Student: What surface does the binder cover?

Tutor: A largely helical patch on an ester cyclase from Halobacteriales, where acidic side chains lie beside hydrophobic ones. All structures and outcomes here are computed, and no experiment backs them.

Student: The binder is an antibody Fv, with heavy (HC) and light (LC) chains, each numbered sequentially.

Target: MTPQTLTTENHEIAERVFTDLLDGHDLALIPDLYAADCALYGMTGPEPIDREEYETFLSMYFEAFPDLSFEIEETISDGDRVGVRWTSRGTHTGELMDLPVTGKPVTVTGLSFIHIDGGMITAVYNNHDRLGLLEQLGAIPDSPRKMVGFVLGQLRGRLARR

Starting design: VH: EVQLVESGGGLMRPGGSLKLSCAASGFTFRFFDFSWVRQTPEKRLEWVAYIRYSGSTKYYADTEKGRFTISRDNAKNTLYLQLSSLKIEDTAMYYCVRQISSTRALQYWGQGTSVTVSS VL: DIKMTQSPSSMYASLGERVTFTCKASQDIGNELSWFQQRPGKSPKTLIYRANTLKDGVPSRFSGSGSGQDYSLTISSLEYEDMGVYFCLQSYDVPFTFGGGTKLELK

Each design is compared with the baseline, the best so far. What does HC Tyr108 to Asn do? This CDR-H3 tyrosine hydrogen-bonds to the target's Glu52.

Tutor: It is predicted to be tolerated, with no real change, so the baseline stays. Asn only grazes Glu52, but LC Lys55 gains a salt bridge to that glutamate and HC Ile100 packs against the target's Glu55. These may offset the lost bond and HC Phe31's lost contact with Glu53.

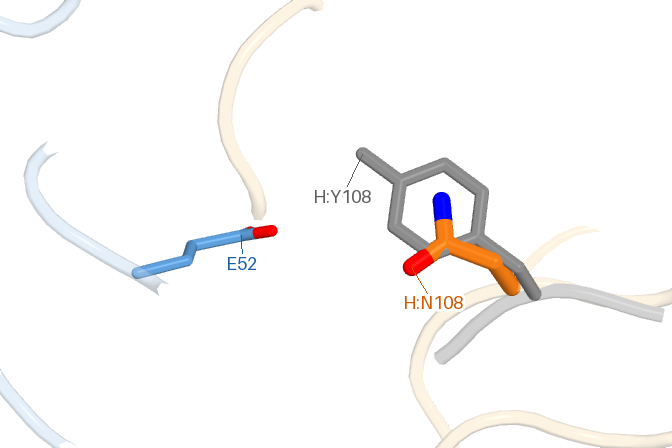
HC Tyr108 to Asn beside Glu52, with the old side chain gray, the new one orange and target residues blue. In every panel, a dashed line is a polar contact in that particular model; a bond that most other predictions lack is treated as absent in the text.

Student: And HC Ser102 to Gly? This CDR-H3 serine just brushes the target's Leu27, Glu55 and Ser59.

Tutor: Predicted binding is weaker, and no reliable pose emerges. Such light contacts hardly explain that, though glycine may loosen the loop.

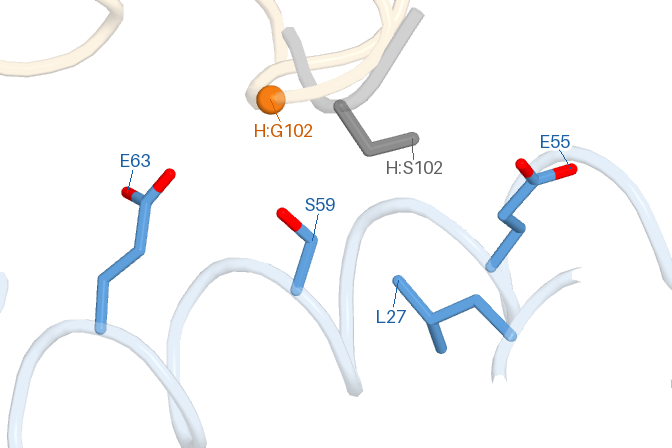
HC Ser102 to Gly, with the target's Leu27, Glu55, Ser59 and Glu63.

Student: In CDR-H1, HC Phe32 rests against the target's Glu53. What about Phe32 to Leu?

Tutor: The predicted effect is negative. The binder's placement becomes uncertain, so I can only infer that the flat ring supports this contact, or the loop, better than a branched chain does.

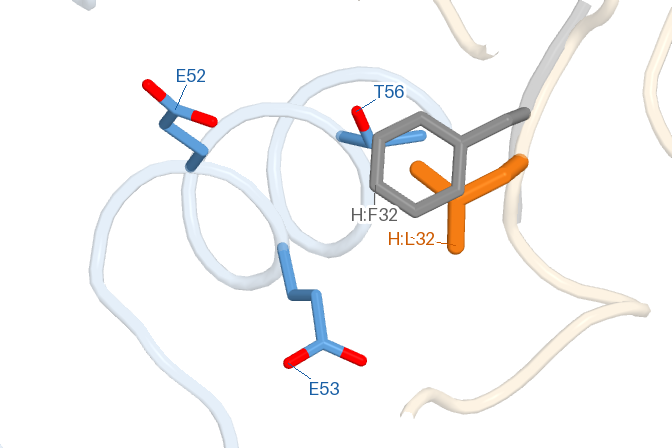
HC Phe32 to Leu, near the target's Glu52, Glu53 and Thr56.

Student: HC Ser54, in CDR-H2, hydrogen-bonds to the target's Glu95. How does Ser54 to His fare?

Tutor: Predicted affinity falls, with no dependable pose. Histidine can donate a hydrogen bond, but probably not from where serine's short hydroxyl sits.

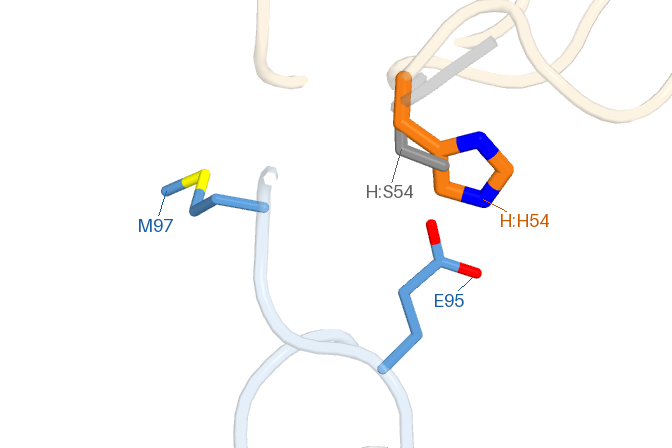
HC Ser54 to His, with the target's Glu95 and Met97.

Student: What about HC Ser54 to Tyr, another substitution of that Glu95 partner?

Tutor: It is predicted to be damaging, and the complex is again unresolved. Tyrosine carries its hydroxyl much farther from the backbone, likely too far for the same bond.

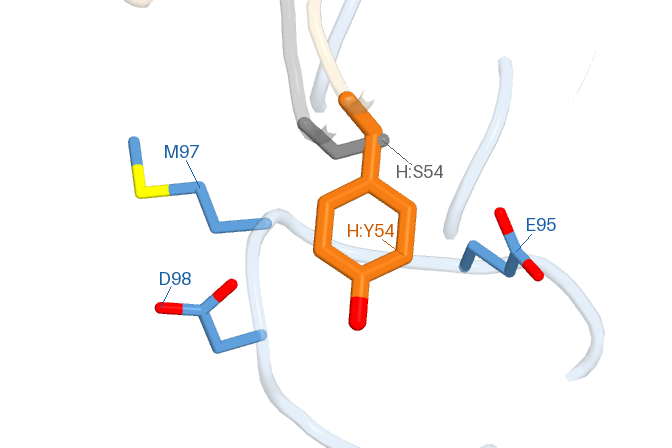
HC Ser54 to Tyr, with the target's Glu95, Met97 and Asp98.

Student: HC Arg98, at the base of CDR-H3, forms a salt bridge with the target's Glu52. What happens with Arg98 to Asp?

Tutor: Predicted binding is weaker, without a trustworthy pose. Reversing the charge presumably trades attraction to Glu52 for repulsion. The starting design remains the baseline.

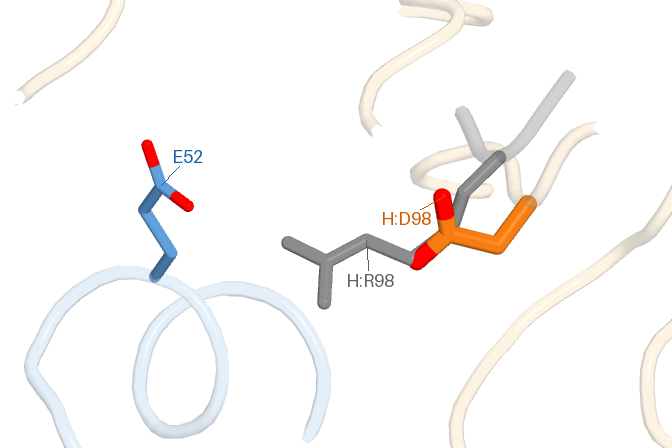
HC Arg98 to Asp, opposite the target's Glu52.

Student: And HC Ser101 to Arg? That CDR-H3 serine makes only faint contact with the target's Ser59.

Tutor: The predicted effect is positive, and this becomes the baseline. Arginine hydrogen-bonds to Ser59's side chain and backbone and forms a salt bridge with Glu63. Its reach and charge seem to suit this acidic stretch of helix, outweighing HC Phe31's lost contact with Ile49.

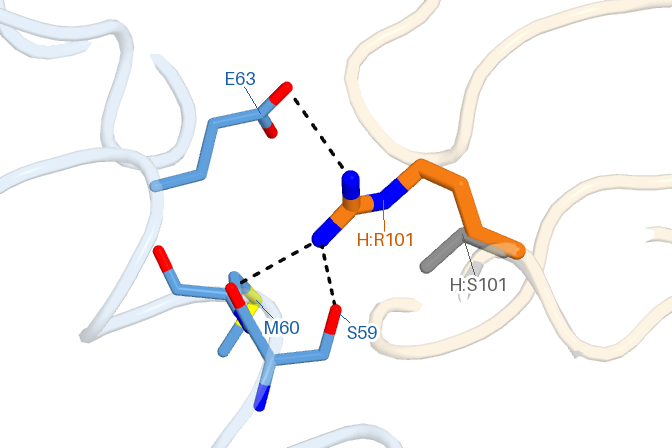
HC Ser101 to Arg, with the target's Ser59, Met60 and Glu63.

Student: HC Tyr53, in CDR-H2, lies against the target's Met60 and Met97 and hydrogen-bonds to Met97's backbone. What does Tyr53 to Gly do?

Tutor: Predicted affinity falls sharply, and the binder has no clear placement. Methionines pack well against aromatic rings, and glycine probably leaves a gap between them.

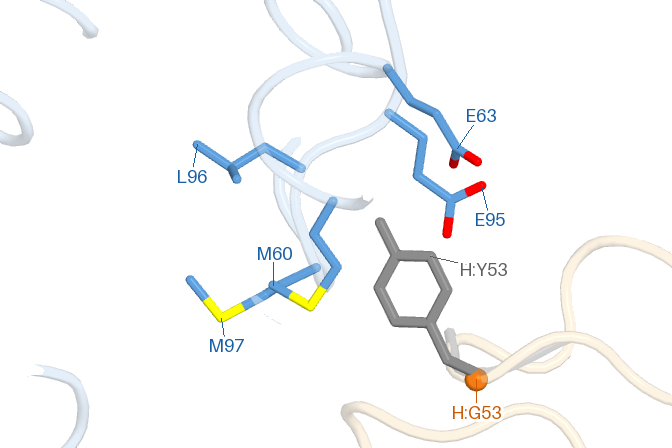
HC Tyr53 to Gly, with the target's Met60, Glu95 and Met97.

Student: How about HC Ile100 to Leu? In CDR-H3, it skims the target's Glu55 and Thr56.

Tutor: Predicted binding is essentially unchanged, so we keep Ile100. Leucine packs against Glu55, while HC Phe31 loses contact with Thr56, perhaps an even trade.

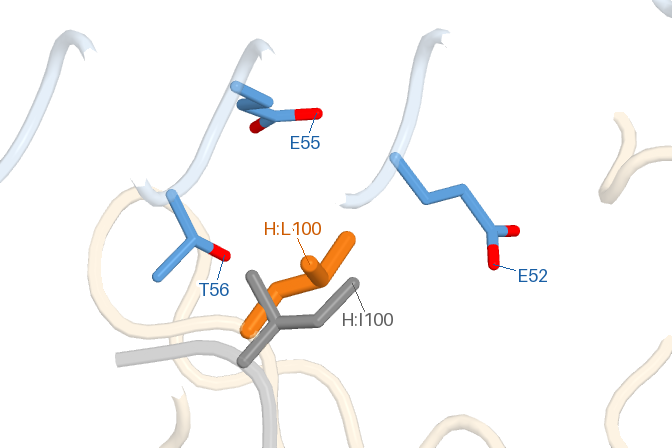
HC Ile100 to Leu, with the target's Glu52, Glu55 and Thr56.

Student: HC Ser56, in CDR-H2, also hydrogen-bonds to the target's Glu95. What of Ser56 to Arg?

Tutor: It is predicted to be severely damaging, with no credible pose. The charge complements glutamate, but arginine may be too long for a spot that serine already reaches.

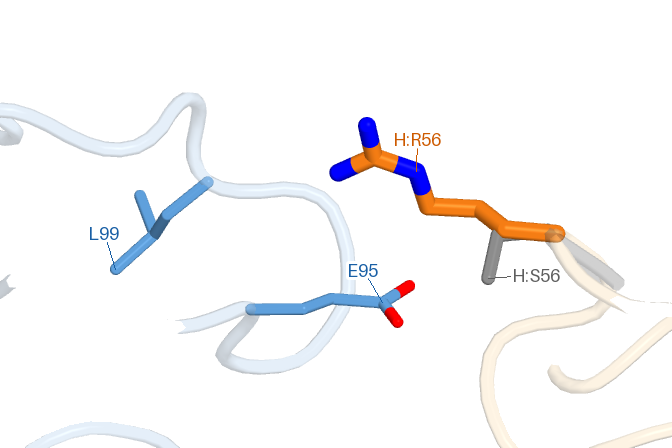
HC Ser56 to Arg, laid onto the baseline's pose, with the target's Glu95 and Leu99.

Student: And HC Arg101 to Phe, replacing the partner of the target's Ser59 and Glu63?

Tutor: The predicted effect is strongly negative, and the pose is uncertain. Phenylalanine offers neither charge nor side-chain hydrogen bonds, which suggests arginine's benefit comes from polar chemistry more than bulk.

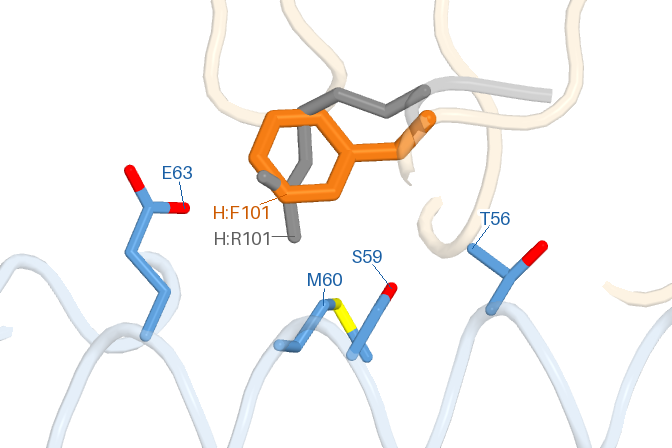
HC Arg101 to Phe, with the target's Ser59, Met60 and Glu63.

Student: Returning to HC Ser54 and its bond to the target's Glu95, what does Ser54 to Ala do?

Tutor: Predicted binding is far weaker, with no settled pose. Alanine is small but lacks the hydroxyl. Taken with His and Tyr, this suggests the position needs a hydrogen-bond donor held close to the backbone.

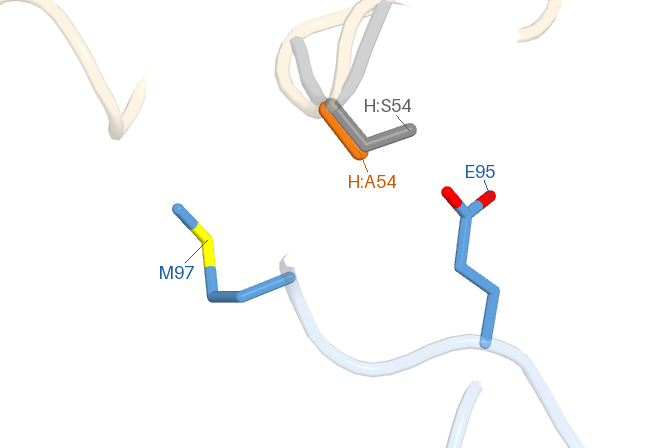
HC Ser54 to Ala, laid onto the baseline's pose, with the target's Glu95 and Met97.

Student: HC Phe31, in CDR-H1, nestles against the target's Thr44, Thr56, Phe57 and Met60. What about Phe31 to Trp?

Tutor: It is predicted to be advantageous and joins Arg101 in the baseline. Tryptophan keeps Thr44, Phe57 and Met60, and reaches Ile49 in place of Thr56. The larger ring probably fills this hydrophobic patch better. Meanwhile, HC Arg101 gains packing with Glu63 but loses hydrogen bonding to Ser59's side chain.

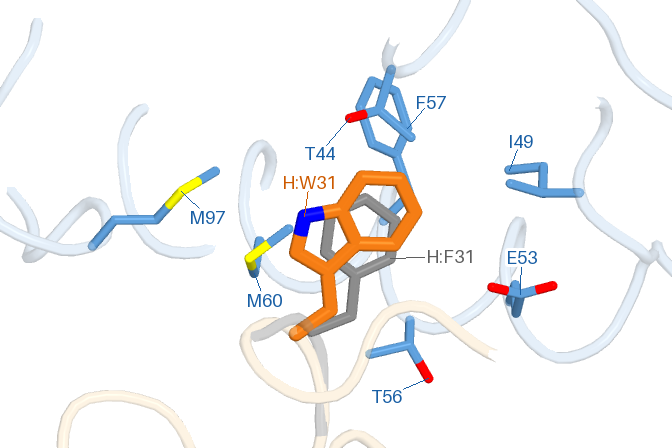
HC Phe31 to Trp, with the target's Thr44, Ile49, Thr56, Phe57 and Met60.

Student: And HC Thr28 to Ile? This CDR-H1 threonine hydrogen-bonds to the target's Glu53 through its backbone and side chain.

Tutor: Predicted affinity rises, and Ile28 is carried forward. Only the backbone bond remains, so the local contacts don't explain the gain. Elsewhere, HC Trp31 now touches Glu53 and HC Arg101 recovers its hydrogen bonding to Ser59, though Arg101's packing with Glu63 and LC Asp56's with the target's Ala36 disappear. The binder may be settling a little differently.

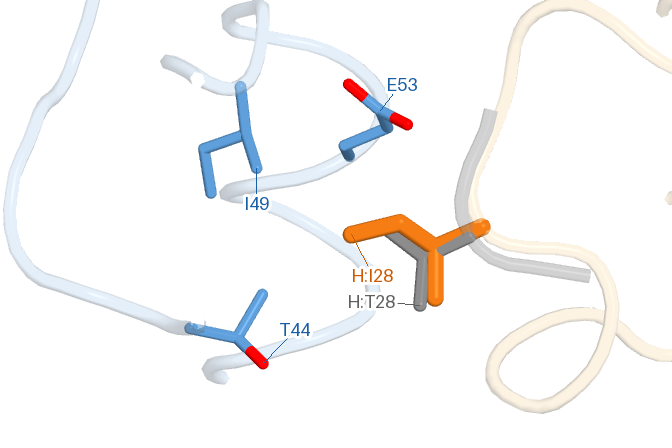
HC Thr28 to Ile, with the target's Thr44, Ile49 and Glu53.

Student: Which design is best overall?

Tutor: The one combining HC Ser101 to Arg, Phe31 to Trp and Thr28 to Ile. Its predicted binding is far stronger than the starting design's, although confidence in the modelled interface is only moderate.

Final design: VH: EVQLVESGGGLMRPGGSLKLSCAASGFIFRWFDFSWVRQTPEKRLEWVAYIRYSGSTKYYADTEKGRFTISRDNAKNTLYLQLSSLKIEDTAMYYCVRQIRSTRALQYWGQGTSVTVSS VL: DIKMTQSPSSMYASLGERVTFTCKASQDIGNELSWFQQRPGKSPKTLIYRANTLKDGVPSRFSGSGSGQDYSLTISSLEYEDMGVYFCLQSYDVPFTFGGGTKLELK

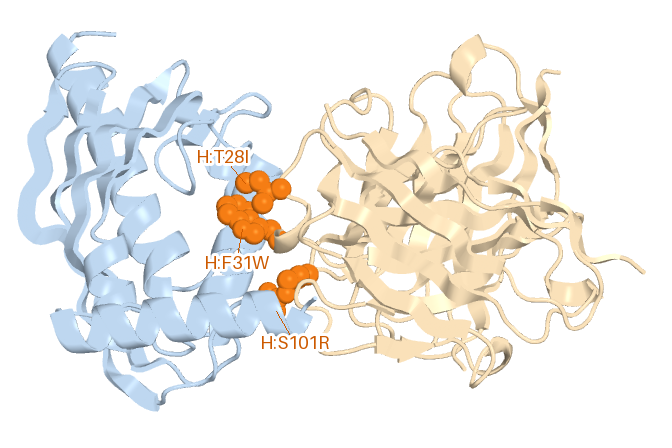
The whole final complex, with the target pale blue, the binder pale orange and the side chains that differ from the start as orange spheres.

Student: What does this target want from a binder?

Tutor: The predictions favor aromatic rings on its hydrophobic patch: HC Trp31 against Ile49, Phe57 and Met60, and HC Tyr53 against Met60 and Met97, with HC Phe32 kept beside Glu53. They favor arginines at HC 98 and 101, facing Glu52 and Glu63, and short hydroxyls at HC 54 and 56, facing Glu95. At HC 28 they prefer Ile, whose backbone still bonds to Glu53, while HC 100 and 108 allow some variation. They disfavor acid at HC 98, glycine at HC 53 or 102, leucine at HC 32, phenylalanine at HC 101, and enlarging either serine facing Glu95 or removing Ser54's hydroxyl.